Q: The target is a DUF7793 domain-containing protein from Bacteroidota, possibly just one domain of it: MERKIITTATTSKAILELHQSKLVVIRITQPGMLEASDLREILDAQIKLTGKIKSVVVVILKEDTDINTEARKIIFSEELTQYSLKEIYVIKSKIQKILADFYTIFNSTPVPVFTFTKEEPAIDMGTRLSIQHNL

The starting minibinder is: MRRARRFSDEEEEEIVEEIYKLVIAVKQGDDPRETVEVMAELYDRNPGNPALRRVLADIIDILLEHYPDDEEIRAMLRRLLRRIQ

Predicted starting complex, target first:
Amino acid sequence: MERKIITTATTSKAILELHQSKLVVIRITQPGMLEASDLREILDAQIKLTGKIKSVVVVILKEDTDINTEARKIIFSEELTQYSLKEIYVIKSKIQKILADFYTIFNSTPVPVFTFTKEEPAIDMGTRLSIQHNL
Amino acid sequence: MRRARRFSDEEEEEIVEEIYKLVIAVKQGDDPRETVEVMAELYDRNPGNPALRRVLADIIDILLEHYPDDEEIRAMLRRLLRRIQ
């Protein structure tokens, strides 16, 4: 019930799901490089999907998704995190997950960031946090 | 279509463990010289591995941002970057 998808939105590189628990799940649908403009398009879709309400967000990357240095800075910027309570990333390559963890050690993030290699525990965590917030 | 995987599962696990140790050492220590030595050794043990080369280059870029005013550290990092390219 709490994981039931109540509405979706689509961008050029992602499908966004709003769940009954108020969790937002963002599934990256394209391989290759995510650019700053892609990230801003996804943010606009999130805002429309949630009505500007802060949400716990799970972002599910494809194994062959690349994020350049400019995009990494923007992902953790105040602009891109302004409607996030917490962000949970599924990074299916263990090496890329360690790189993301390494990046967050050297750079502060405006909201708490968590990483996983598997979708299920990430969605479990996101669902629990979203339910807890909306009690 | 690009293939994402560059390593066997066993190779990936060993490299991930060494990279994790690098992250811990940098977080807990102030001297990046040991970190540069470990990265160079990891590269030397795995020559011609394009996934490792990319990861090491990204780590070097992050460290260069972290040490904007330390000319000696920056020179070390740039030398390693040239070596692995």

A: All structures and effects of substitutions here are computed predictions, not measurements.

Q: What does E18Q/K27R/L63M do?

A: It is predicted to stabilize the complex. The starting binder has no reliable placement, whereas this mutant docks with R27 against target I105 and M63 against target F106. Q18 makes no consistent contact. Flexible methionine may mold well to the aromatic ring, but no substitution is tested alone. This mutant becomes the parent.

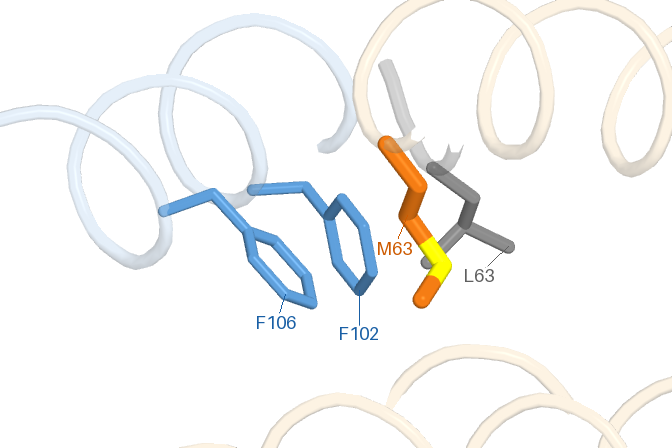
L63M near target F102 and F106, with the old side chain gray, the new one orange and target residues blue. Each close-up shows one of several predicted models, with close polar atoms joined by dashes; a bond that most other predictions lack is treated as absent in the text.

Q: And D58N/I59V?

A: Predicted affinity decreases sharply. In the parent's third helix, D58 rests on target L99 and I59 on target F102. The mutant loses a charge and shortens a hydrophobic side chain, and its placement becomes uncertain. Either could be responsible.

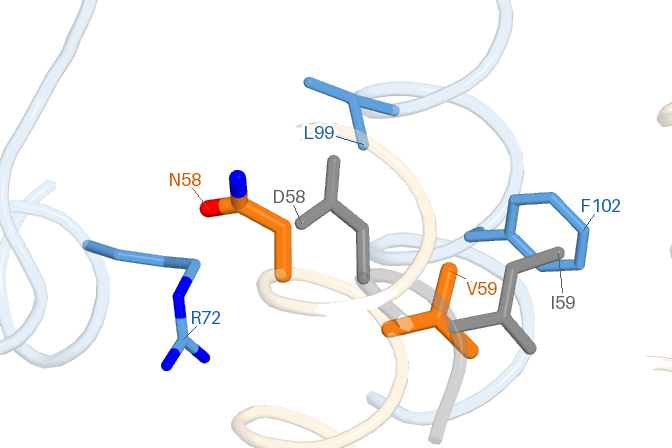
D58N/I59V near target R72, L99 and F102.

Q: How does E12D/I19W fare?

A: It is predicted to destabilize the complex. In the first helix, E12 hydrogen-bonds to the backbone of target K94 and touches I95, while binder I19 meets target I98. Aspartate may be too short or tryptophan too bulky, and no dependable docking remains.

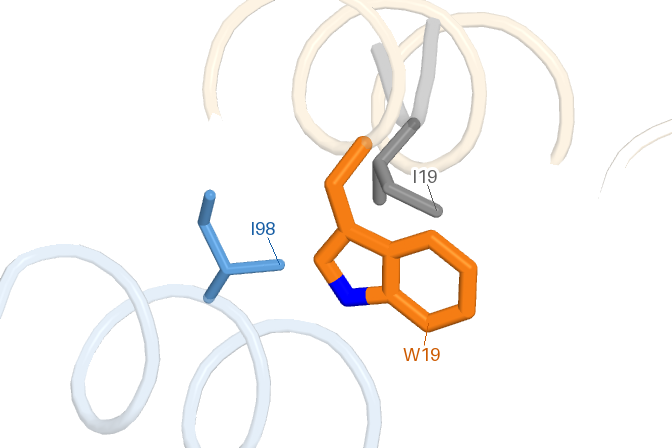
I19W beside target I98.

Q: What about E13R/V16K?

A: Predicted affinity decreases, and the binding mode becomes unclear. Binder E13 only grazes target K94, but V16 nestles against K94 and I98. Placing positive charges near that lysine, one at the expense of a hydrophobic contact, plausibly hurts.

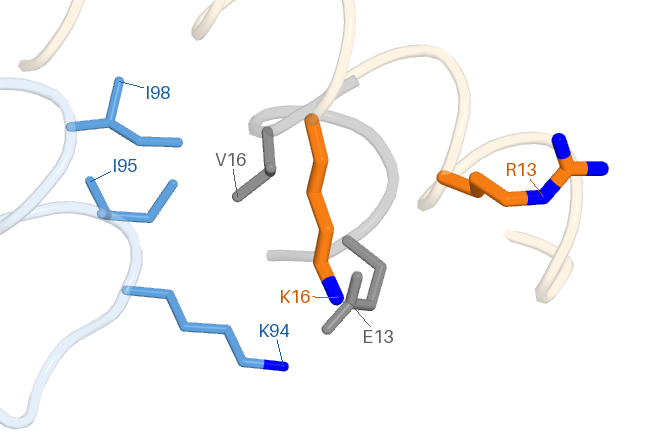
E13R/V16K overlaid on the parent's pose, near target K94, I95 and I98.

Q: What happens with R3E?

A: This charge reversal is predicted to destabilize the complex, leaving no reliable placement. Binder R3 has no lasting contact with the target, so the contacts don't explain it.

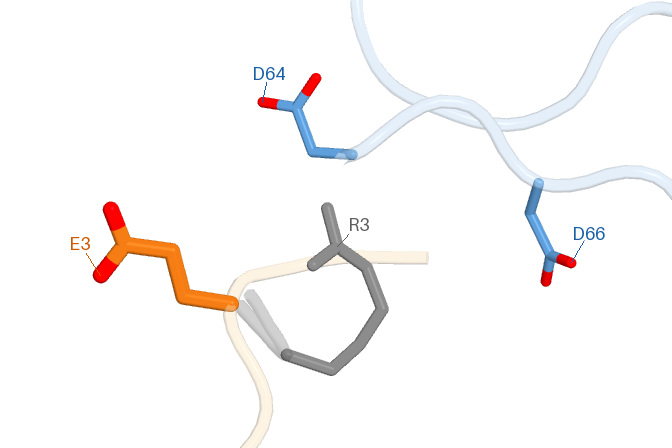
R3E with target D64 and D66.

Q: And R3Q/F7I?

A: Predicted affinity decreases, with the docking uncertain. Binder F7 leans on target I95, and isoleucine might fit there differently. But R3 is replaced too, and changing it alone is already unfavorable, so F7I cannot be singled out.

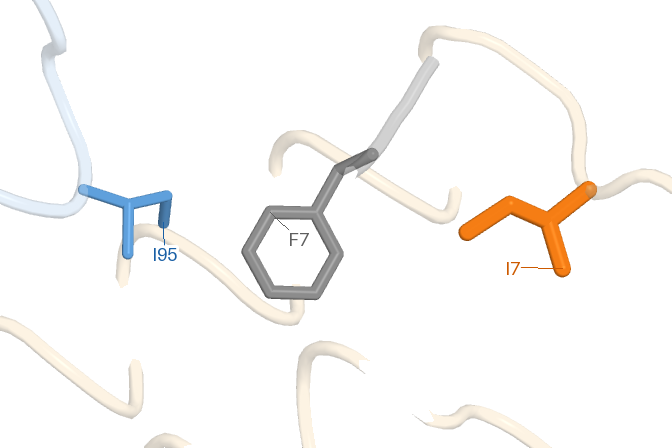
F7I overlaid on the parent's pose, beside target I95.

Q: What comes of E12I/I62L/H66Y?

A: The mutant is predicted to destabilize the complex and has no settled position. Binder I62 sits among target F102, Y103 and F106, while H66 touches F106 and hydrogen-bonds to its backbone. Leucine and tyrosine change the shapes offered to this aromatic patch, and isoleucine cannot make E12's side-chain hydrogen bond. Any of these could matter.

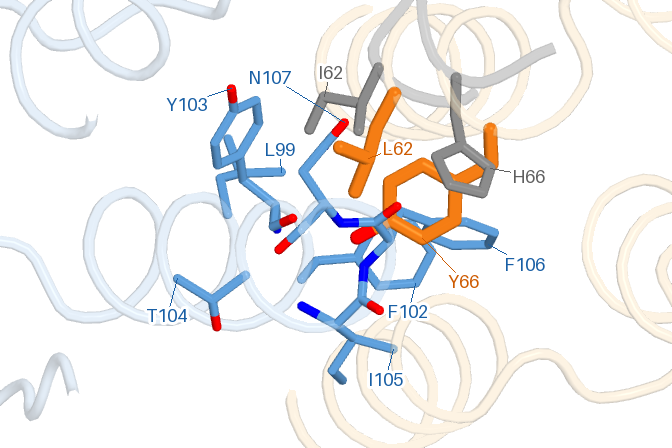
I62L/H66Y overlaid on the parent's pose, near target L99 and F102 through N107.

Q: How about M63W/E65Q?

A: Predicted affinity decreases, and the placement turns doubtful. Binder M63 lies against target F106, where a rigid tryptophan may be hard to fit. E65 only brushes target T69 and K73, though neutralizing it could weaken attraction to that lysine.

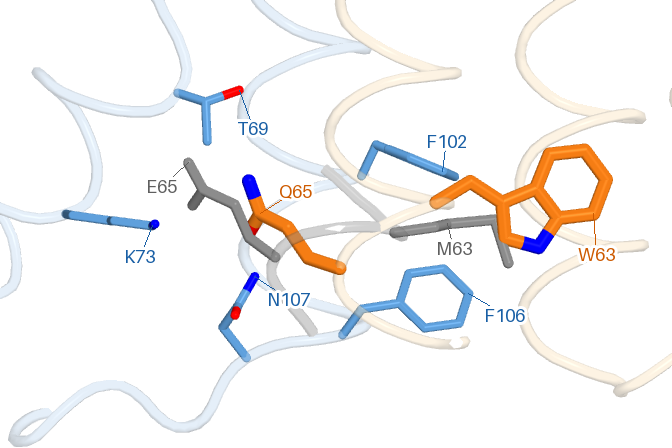
M63W/E65Q near target T69, K73, F102, F106 and N107.

Q: What does E12P do?

A: It is predicted to destabilize the complex, with no clear docking left. Proline cannot reproduce the glutamate's hydrogen bond to the target K94 backbone, and it may also distort the binder's first helix.

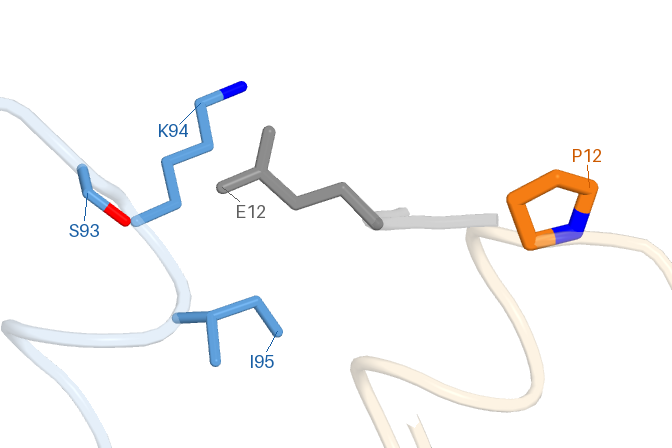
E12P overlaid on the parent's pose, near target S93, K94 and I95.

Q: And F7T/E12L?

A: Predicted affinity decreases, and the binding mode is unresolved. Both original residues touch target I95, and leucine gives up the hydrogen bond to target K94. Every mutant replacing E12 so far does worse, suggesting that this parent benefits from the glutamate.

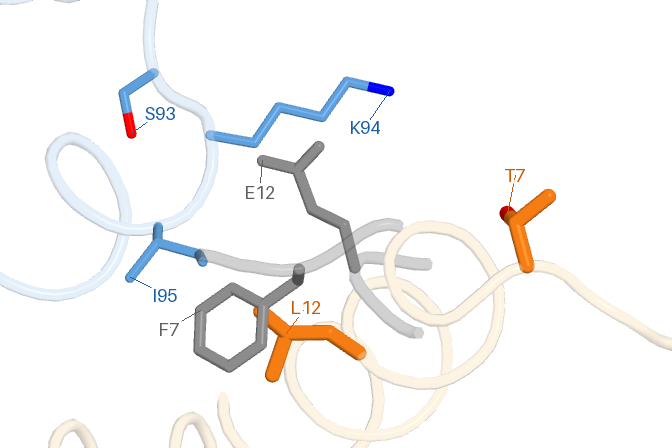
F7T/E12L near target S93, K94 and I95.

Q: What about I19L?

A: This substitution is predicted to stabilize the complex. Leucine keeps the contact with target I98, while binder V55 gains one with target L99 and binder V26 loses one with target F102. The same volume, branched differently, may let the helices seat better. I19L is carried into the parent.

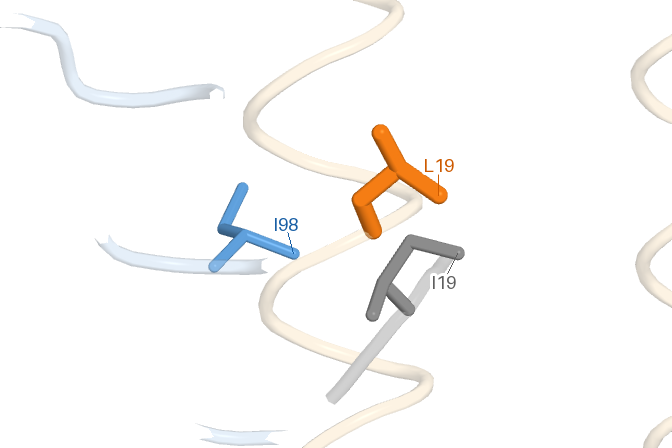
I19L beside target I98.

Q: How does L19E/I62M fare?

A: Predicted affinity falls steeply, and the binder no longer docks convincingly. Glutamate brings a charge where leucine meets hydrophobic target I98, and methionine replaces the branched side chain lodged among target F102, Y103 and F106. Both are plausible costs.

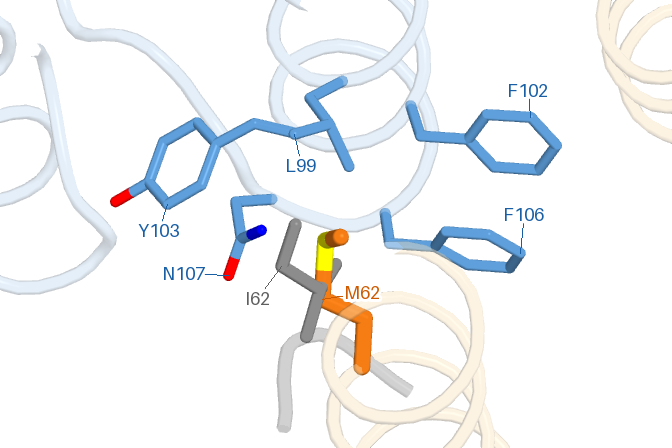
I62M near target L99, F102, Y103, F106 and N107.

Q: What happens with Y20E/I84V?

A: Predicted affinity increases. Binder position 20 still touches target I98, while position 84, in the fourth helix, has no regular contact before or after. Binder V23 picks up target D101, and V55 lets go of target L99. Glutamate might suit the nearby target lysines, but no salt bridge to them appears, so the cause is unclear. Both substitutions join the parent.

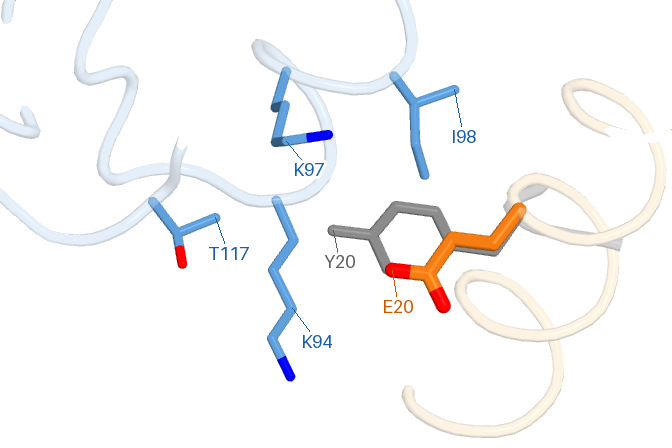
Y20E near target K94, K97, I98 and T117.

Q: And V16K/L19E/D58N?

A: It is predicted to destabilize the complex severely, leaving the placement unreliable. Binder V16 now touches target K94 and I95, while L19 and D58 meet target I98 and L99, respectively. Charging hydrophobic positions and neutralizing the aspartate could each hurt. All of these substitutions also occur in earlier unfavorable mutants, though never alone.

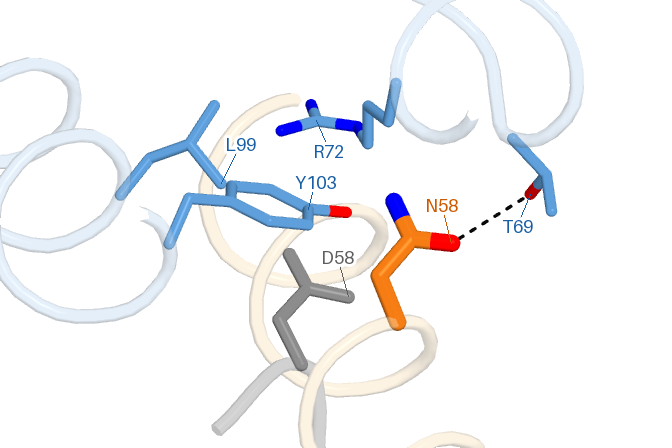
D58N near target T69, R72, L99 and Y103.

Q: What comes of F7T/D58E?

A: The pair is predicted to stabilize the complex. E58 keeps the contact with target L99 and adds a salt bridge to target R72, probably thanks to its longer reach. Binder F7 no longer touches the target consistently in this parent, and neither does T7. The bridge is the likelier explanation, though it is not isolated. This mutant becomes the parent.

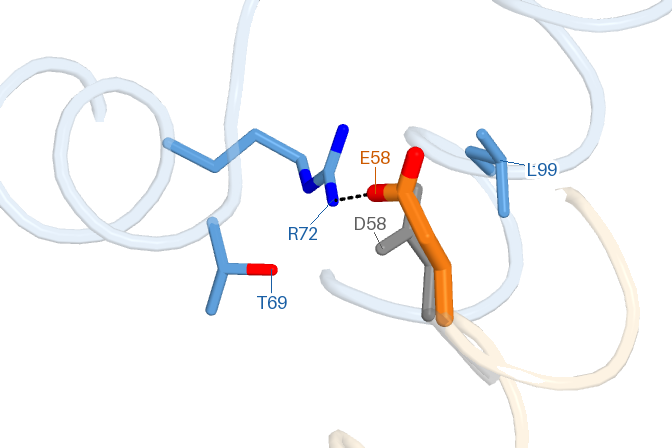
D58E near target T69, R72 and L99.

Q: How about V55L/E58W/M63Y?

A: Predicted affinity decreases greatly, although the binder stays docked. L55 reaches target L99 as well as I95, and Y63 reaches target F102 as well as F106. W58 keeps target L99 but loses the bridge to R72. Also gone are binder E65's salt bridge to target K73, H66's hydrogen bond to the target F106 backbone, and Y67's contact with F106. The larger side chains may push the third helix out of position.

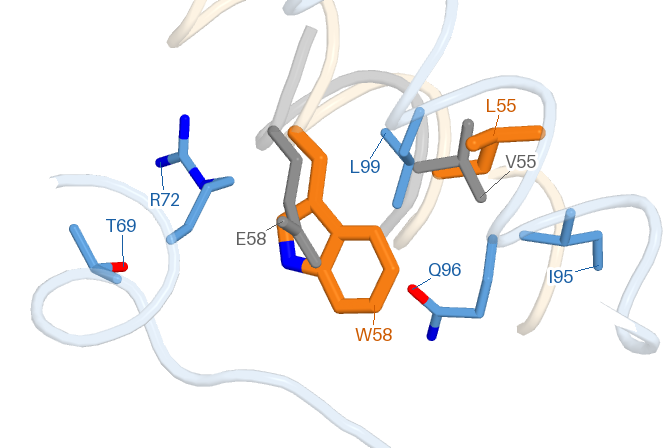
V55L/E58W near target T69, R72, I95, Q96 and L99.

Q: Which design is best overall?

A: The parent carrying F7T/E18Q/I19L/Y20E/K27R/D58E/L63M/I84V has far higher predicted affinity than the start, and a confidently modelled interface: MRRARRTSDEEEEEIVEQLEKLVIAVRQGDDPRETVEVMAELYDRNPGNPALRRVLAEIIDIMLEHYPDDEEIRAMLRRLLRRVQ

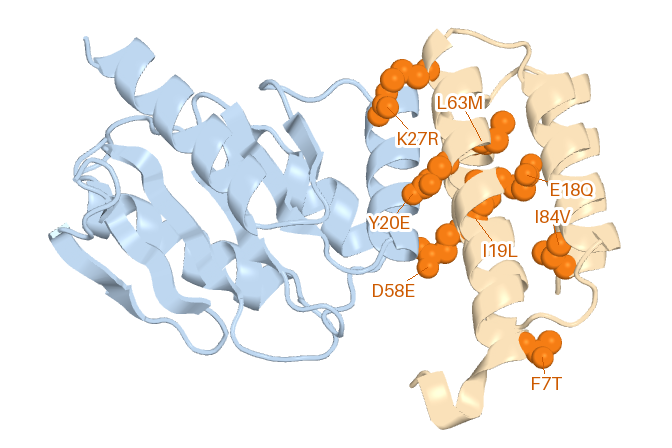
The final complex, with the target pale blue, the binder pale orange and side chains that differ from the start as orange spheres.

Q: What does this target want from a binder?

A: The predictions favor two helices covering its hydrophobic stretch from I95 to F106, largely with medium-sized aliphatic side chains. On the binder's first helix, V16 meets target K94 and I95, L19 and E20 meet I98, L22 and V23 meet F102, and V26 meets I105 and F106. At position 19, leucine is preferred to isoleucine. On the third helix, V55 meets target I95, I59 meets F102, and I62 sits among F102, Y103 and F106. Binder M63, H66 and loop residue Y67 surround target F106, with H66 hydrogen-bonding to its backbone.

Around this core, the predictions favor long, complementary charged side chains: binder R27 for target D101, E58 for R72, and E65 for K73.

They disfavor mutants with charges at binder positions 16 or 19, large aromatics at 19, 58 or 63, or no acid at 58, although these substitutions only appear in combinations. R3E and E12P are each unfavorable alone in an early parent. Extra hydrophobic contact does not appear to be worth losing the surrounding salt bridges and hydrogen bond.